# Nanobody mutations at the interface with a Hyphomicrobiales toxin

Target, a toxin from Hyphomicrobiales (possibly one domain of it): MRVRLSAAARRDLSGIWTYSAKRWNEAQADRYVRLFAESFDGLARGSLKGRSADDIRTGYFKLAVGSHLVFYRMGTAGVIEVVRILHKRMDIDRHL

Starting nanobody, numbered sequentially along the chain: EVQLVESGGGLVQAGGSLRLSCVASGISLKGYLVAWYRQPPGNERDWVATIVTSQAYPADSVKGRFTVSRDNAKNTLYLQMNSLEPEDTATYYCWDLYHQIWGQGTLVTVSS

In silico complex, binder last:
């Protein structure tokens, strides 16, 4: 399978980098963002699976990565579509 | 098809300068996270620098010597490398996290 990020999810990752670099440092921001790259590879290979997020949006899944949740859905042609990447403490329904 | 193509590598004397280019096709680099990494011979791939929106963030090991920039009109990421040292010898890659794509790399060799 293949993983594809929405425009919103790409912006979410950019914000995560900037926040992490400011809070800690740039090297830690790189390491943290690479956790998401590893999770996308895991989803694509089938070695990772998220839990159902149907209680929030029908057909959505969520995967915990660090302090964030990766929200994704199964798209067409074997594509996994990452829709948003939101902090665990966010109001997910409002932001999803 | 999404592709990243690095160029500008070569042999350079210590203390010299080199500018690498990464041309993207099939995606826009504008306003999103793109990074440079390098892989020294026989070693793991190391992070070099990241650009987020318009802000560049170099690694400590290259801060002050390397500059990252982006030309949105040409959809191209640049790495300006100054004061090169033999330990900068590596294959340099640009990387698009969002599509999980690496370029094929461009070799930089810094001789003593």
């Amino acid at each position: 399978m293949r993983v594809r990020l929405s425009a919103a999810a790409r912006r979410d990752l950019s914000g995560i980098w900037t926040y992490s670099a400011k809070r800690w440092n740039e090297a830690q921001a790189d390491r943290y963002v690479r956790l998401f790259a590893e999770s996308f590879d895991g989803l694509a290979r089938g070695s990772l699976k998220g839990r159902s997020a149907d209680d929030i949006r029908t057909g959505y899944f969520k995967l915990a990565v660090g302090s964030h949740l990766v929200f994704y859905r199964m798209g067409t042609a074997g594509v996994i579509e990452v829709v948003r990447i939101l902090h665990k403490r966010m109001d997910i329904d409002r932001h999803l | 098809e999404v592709q990243l193509v690095e160029s500008g590598g070569g042999l350079v004397q210590a203390g010299g300068s080199l500018r690498l280019s990464c041309v993207a096709s099939g995606i826009s680099l504008k306003g999103y996270l793109v990074a440079w990494y390098r892989q020294p011979p026989g070693n793991e791939r190391d992070w070099v620098a990241t650009i987020v929106t318009s802000q560049a963030y170099p690694a400590d090991s290259v801060k002050g010597r390397f500059t990252v920039s982006r030309d949105n009109a040409k959809n191209t990421l640049y790495l300006q490398m100054n004061s090169l040292e033999p330990e900068d010898t590596a294959t340099y890659y640009c990387w698009d996290l969002y599509h999980q794509i690496w370029g094929q790399g461009t070799l930089v060799t810094v001789s003593s």

All structures and effects described here come from computational prediction, and no binding was measured.

## The binder's loops along the target helices

The first mutant is V52K+W95M. In the starting design, V52 in the binder's CDR2 lies against target S14 and W17, and W95 in CDR3 covers target A37. The pair is predicted to be deleterious, so the starting design remains the running best. No reliable complex is modelled. Placing a charge beside the target's tryptophan and removing the ring over its alanine could each weaken nonpolar packing.

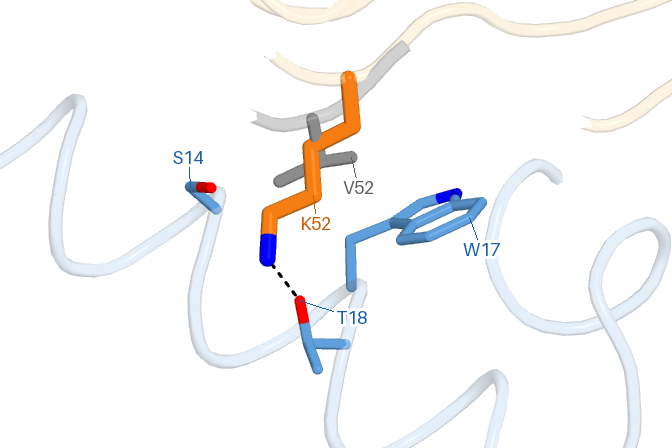
V52K near target S14, W17 and T18, with the old side chain in gray, the new one in orange and target residues in blue. Only one of the repeated predictions is pictured each time, with dashes for its possible hydrogen bonds; the text counts only contacts that most of the models share.

Y32L+Y57R+Y98K replaces three binder tyrosines. Y32 in CDR1 touches target R10, Y57 in CDR2 meets target W17 and E26, and Y98 in CDR3 meets target L5 and R10. The prediction is strongly deleterious, and the binding mode becomes uncertain. Aromatic rings offer flat surfaces to arginine and tryptophan, and a lysine at 98 may also be repelled by R10.

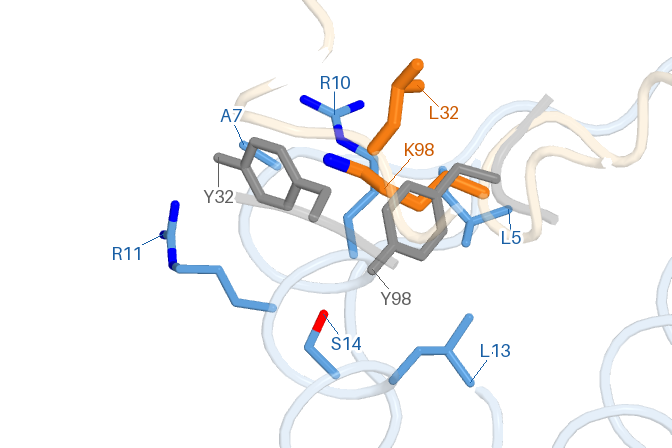
Y98K and Y32L, overlaid on the earlier design's pose, near target L5, R10, L13 and S14.

In L33V+Q100H, the original L33 in CDR1 rests on target W17 and Q100 in CDR3 on target F40. This mutant is predicted to be deleterious and cannot be placed with confidence. Valine may be too short to reach W17 well, though the rigid, polar histidine could also be responsible.

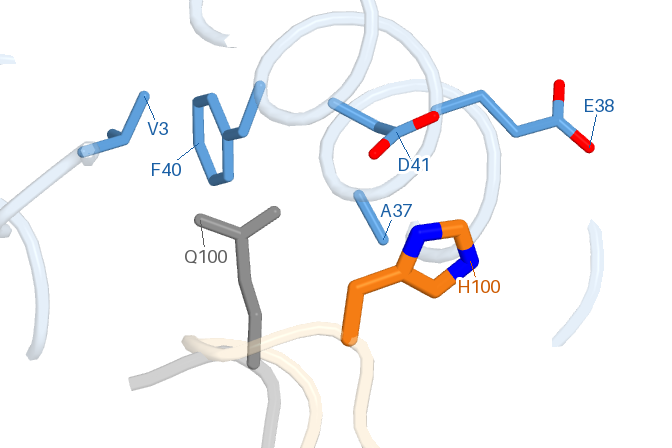
Q100H near target V3, A37, F40 and D41.

L33I+Y98K alters the binder leucine against target W17 and the tyrosine against target L5 and R10. A strongly deleterious effect is predicted, without a dependable pose. Both mutants containing Y98K fare very poorly, consistent with a positive charge being unwelcome beside R10, although the branching of isoleucine may contribute.

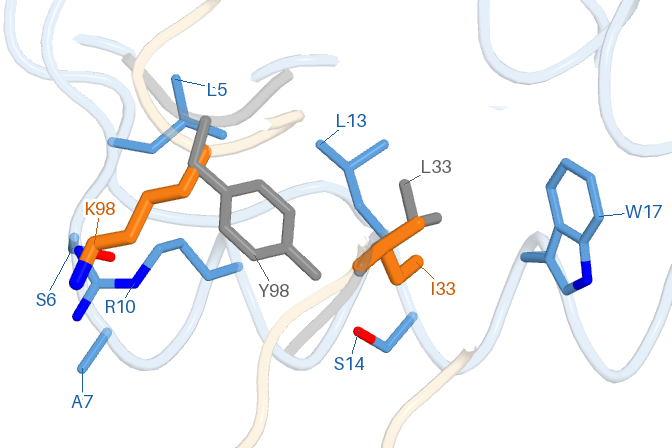
Y98K and L33I, overlaid on the earlier design's pose, near target L5, R10, L13 and W17.

L33F+H99N changes the same leucine beside target W17, along with H99, a CDR3 residue with no persistent target contact. The combination is predicted to be strongly beneficial and becomes the running best. F33 keeps the W17 contact, and N99 stays clear of the target. Elsewhere in the binder, Y32 gains a hydrogen bond to target R10, while V52, L97 and Y98 lose their contacts with target S14, A37 and L5, respectively. A broader aromatic surface against W17 is a plausible cause, but an indirect effect of N99 cannot be excluded.

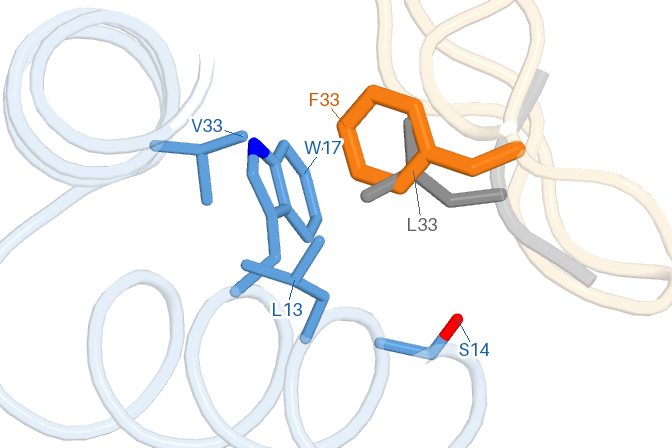
L33F near target L13, S14, W17 and V33.

S28T+T53N+Y98F involves all three binder loops. S28 and T53 make no lasting target contact, whereas Y98 now lies along target R10 and hydrogen-bonds to its backbone and to target S14. The predicted effect is beneficial, and these mutations join the running best. T28 remains away from the target, N53 grazes target S14 and T18, and binder V52 regains S14. F98 still lies along R10 but lacks the tyrosine's hydrogen bonds, suggesting that the ring matters more than the hydroxyl. The contacts do not clearly explain the gain.

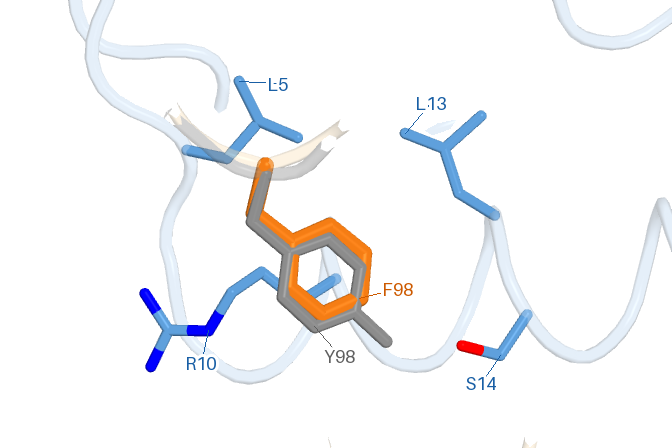
Y98F near target L5, R10, L13 and S14.

## The surface around target W17 and R10

F33N+V52L acts on two binder residues flanking target W17. In the running best, F33 also reaches target V33, and V52 also reaches target S14 and T18. The mutant is predicted to be strongly deleterious, and no trustworthy pose emerges. Asparagine probably leaves a nonpolar patch poorly covered, while leucine may crowd the helix.

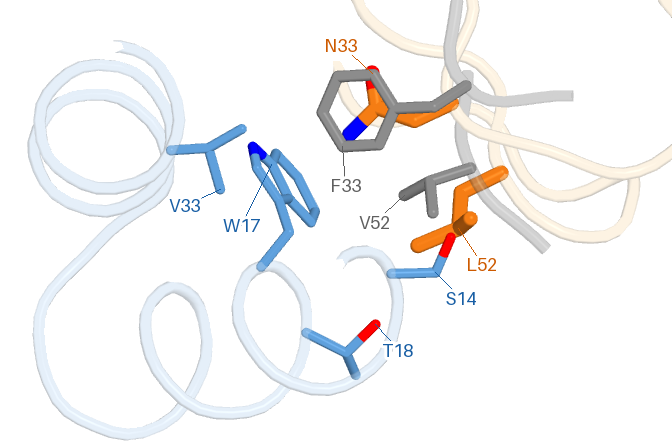
V52L and F33N near target S14, W17, T18 and V33.

T50I+N53L replaces two polar CDR2 residues, T50 against target W17 and N53 at the edge of target S14 and T18. The prediction is strongly deleterious, with the complex poorly defined. Extra hydrophobicity is apparently not enough here: space at 50 may be limited, and leucine cannot hydrogen-bond to the target hydroxyls near 53.

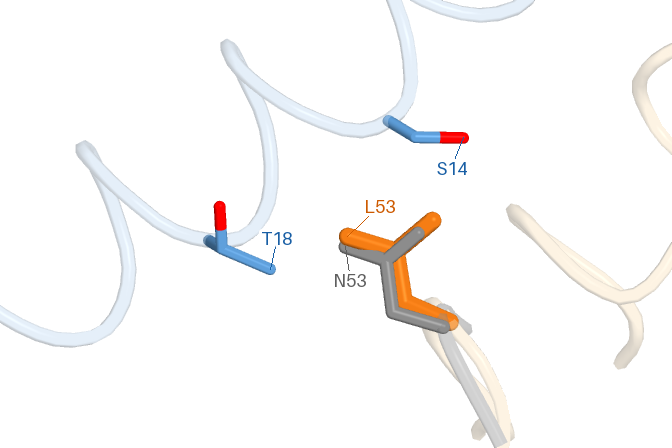
N53L, overlaid on the earlier design's pose, near target S14 and T18.

T50H+F98E changes the binder threonine beside target W17 and the phenylalanine along target R10. It is predicted to be deleterious, and the nanobody shifts on the target. H50 still touches W17, while E98 forms a salt bridge with R10, contacts target L5 and hydrogen-bonds to its backbone. Binder Y32 and W47 gain contacts with R10 and W17, respectively, and Y57 hydrogen-bonds to target S14. However, binder F33 loses W17, and framework residues Y37 and W47 lose target R34 and A27. The new charge pair apparently fails to compensate for the displaced packing.

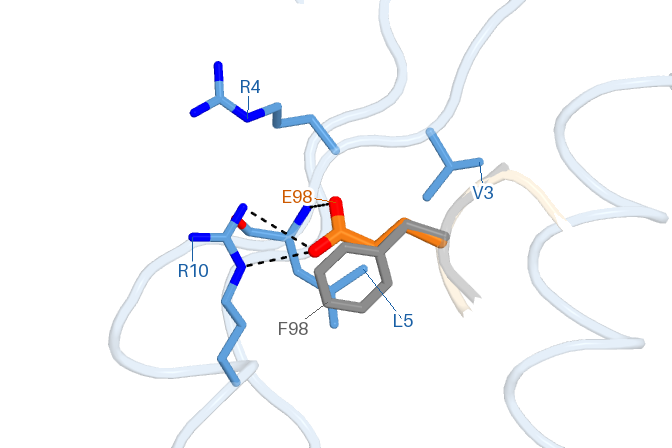
F98E near target V3, R4, L5 and R10, with the old binder overlaid on the new pose.

In N53D+Y57M+L97N, the binder residues replaced are N53 near target S14 and T18, Y57 against target W17 and E26, and L97 in CDR3 against target L13 and V33. Together they are predicted to be strongly deleterious, leaving no credible placement. Asparagine is a poor chemical match for the aliphatic patch under 97, and methionine lacks the flat face of tyrosine, so either could contribute.

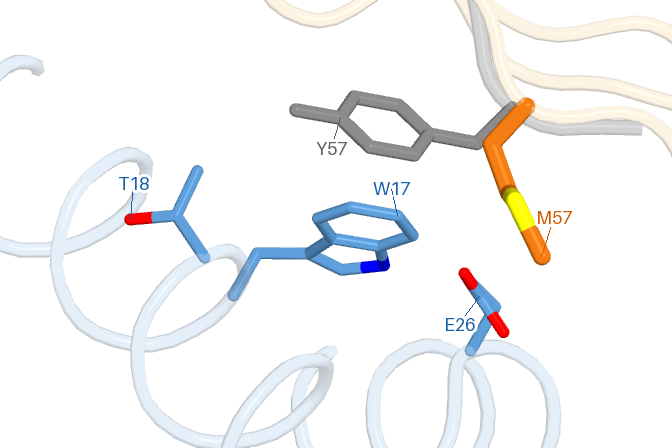
Y57M, overlaid on the earlier design's pose, near target W17, T18 and E26.

F33L+N53D+Q100I restores the original leucine in place of F33, which touches target W17 and V33. It also changes N53, near target S14 and T18, and Q100, against target F40. A strongly deleterious effect is predicted. L33 retains only W17, D53 makes no stable contact, and binder V52 loses S14. Meanwhile, I100 spans target V3, F40 and D41, binder D96 forms a salt bridge with target R10, Y32 touches R10, and F98 reaches target L5. Weaker contact around W17 may outweigh these additions.

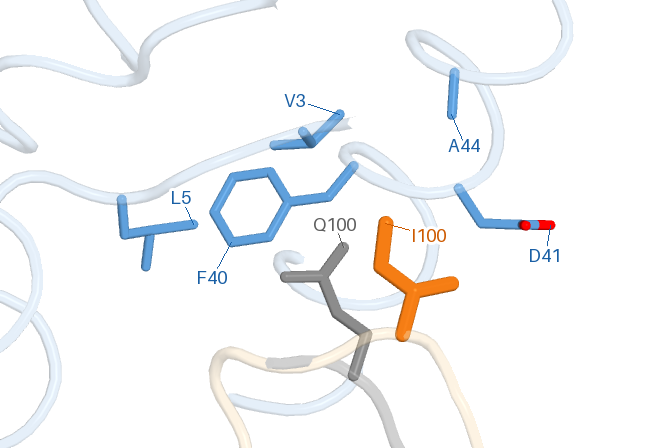
Q100I near target V3, L5, F40 and D41.

T50W+Y57M exchanges two binder residues that touch target W17, with Y57 also touching target E26. This pair is predicted to be strongly deleterious, and its pose is unresolved. Tryptophan may be too bulky for the threonine's place, and the ring at 57 is again missing.

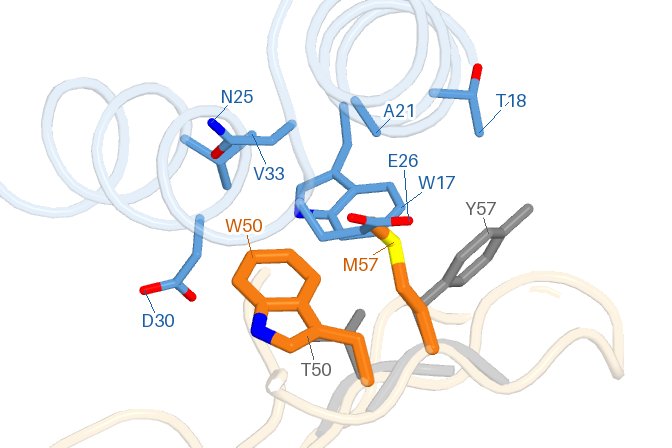
Y57M and T50W, overlaid on the earlier design's pose, near target W17, E26, D30 and V33.

## CDR2 and the nonpolar patch under CDR3

V52L+L97M lengthens two nonpolar binder side chains. V52 touches target S14, W17 and T18, and L97 touches target L13 and V33. The predicted result is strongly deleterious. L52 keeps S14 and W17 but loses T18, while M97 keeps the leucine's partners and extends to target F36, A37 and F40. These contacts do not account for so large a decline. Both V52L mutants fare very poorly, which hints at a tight fit at 52.

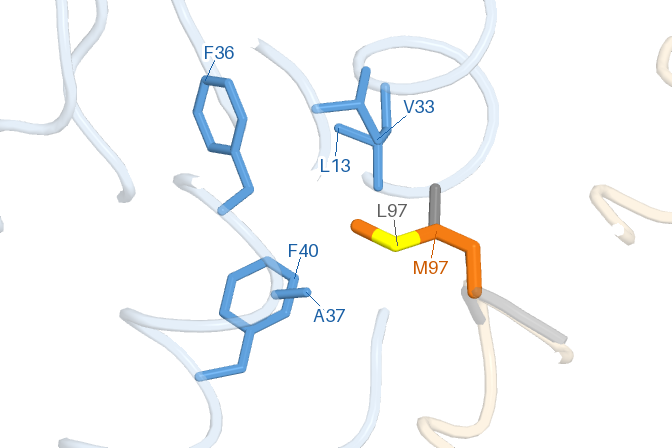
L97M near target L13, V33, F36, A37 and F40.

F33Y+N53V adds a hydroxyl to the binder ring against target W17 and V33, and removes the amide near target S14 and T18. The mutant is predicted to be strongly deleterious, with no well-supported complex. The hydroxyl may be buried without a partner, or valine may suit the polar edge poorly.

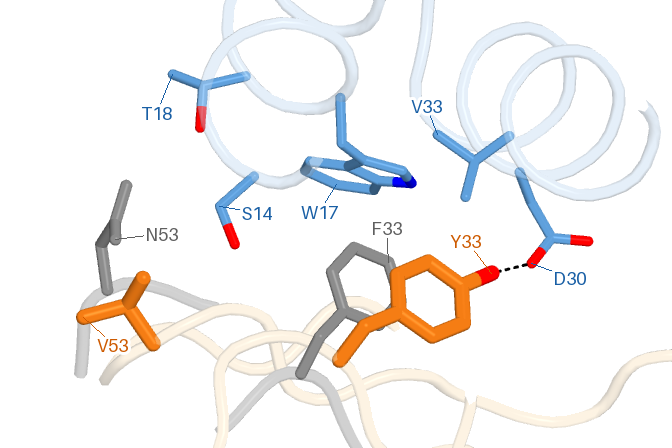
F33Y and N53V near target S14, W17, T18 and V33.

V52I+F98L makes nonpolar substitutions at binder V52, against target S14, W17 and T18, and F98, against target R10. Here the prediction is strongly deleterious, and the binding mode is unclear. Even one extra carbon may be too much at 52, and leucine cannot present an aromatic face to the arginine.

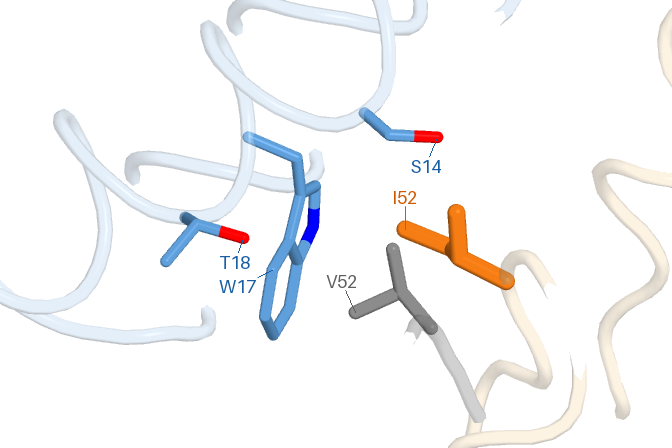
V52I near target S14, W17 and T18.

T50D+Y57L+L97Y replaces binder T50 and Y57, both against target W17, and L97, against target L13 and V33. Y57 also touches target E26. The set is predicted to be strongly deleterious and yields no reliable pose. Possible causes include a charge beside W17, loss of the ring at 57 and excess bulk at 97.

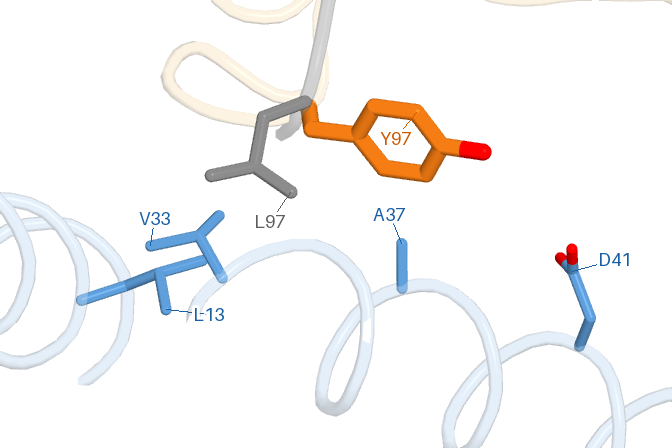
L97Y near target L13, V33, A37 and D41.

Y32G+Q100I removes the side chain of binder Y32, which has no persistent target contact in the running best, and replaces Q100, which touches target F40. The pair is predicted to be beneficial and is carried forward. G32 makes no lasting contact, while I100 joins F40 with V3 and L5 on the target's strand. Binder N53 gains a hydrogen bond to target T18 and N99 one to target R10, although T50 loses W17. Isoleucine plausibly suits this hydrophobic cluster better than glutamine, but glycine may also let CDR1 adjust. The earlier poor result with Q100I may therefore reflect the accompanying F33L and N53D.

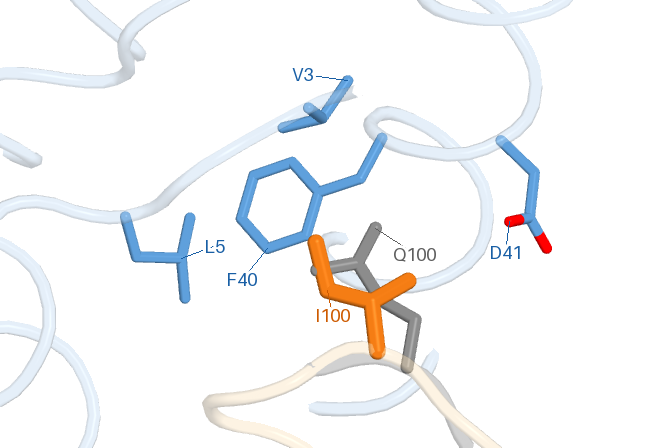
Q100I near target V3, L5, F40 and D41.

## The interface as a whole

The overall best design carries S28T+Y32G+L33F+T53N+Y98F+H99N+Q100I. It is predicted to be a large improvement over the start, with a confidently modelled interface.

Final sequence: EVQLVESGGGLVQAGGSLRLSCVASGITLKGGFVAWYRQPPGNERDWVATIVNSQAYPADSVKGRFTVSRDNAKNTLYLQMNSLEPEDTATYYCWDLFNIIWGQGTLVTVSS

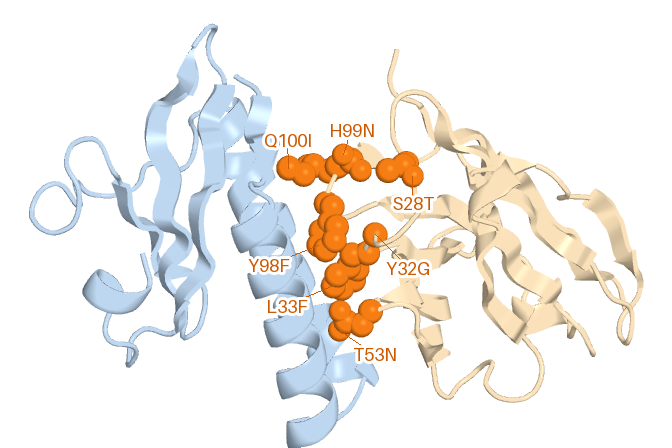
The final complex, with the target in pale blue, the binder in pale orange and side chains that differ from the start as orange spheres.

Because every mutant combines several mutations, preferences at single positions remain inferences. Around target W17, the predictions favor phenylalanine at binder position 33, a compact valine at 52 and tyrosine at 57, with a small threonine retained at 50. Along target R10 they favor an aromatic ring at 98, where phenylalanine also hydrogen-bonds through its backbone. Asparagines at 53 and 99 supply neutral hydrogen-bond partners for target T18 and R10.

The nonpolar surface under CDR3 is best served in these models by leucine at 97 against target L13 and V33, isoleucine at 100 against target V3, L5 and F40, and the original W95 over target A37. The binder framework also contributes, though it was never varied: Y37 hydrogen-bonds to target D30 and touches R34, and W47 lies against target E26, A27 and D30.

The predictions disfavor mutants that enlarge or charge binder positions 50 and 52, remove the rings at 33, 57 or 98, add a hydroxyl at 33, replace L97, or put an aliphatic or acidic side chain at 53. They favor close-fitting coverage of W17 and the neighboring hydrophobic surface, and new contacts or salt bridges elsewhere are not predicted to make up for its loss.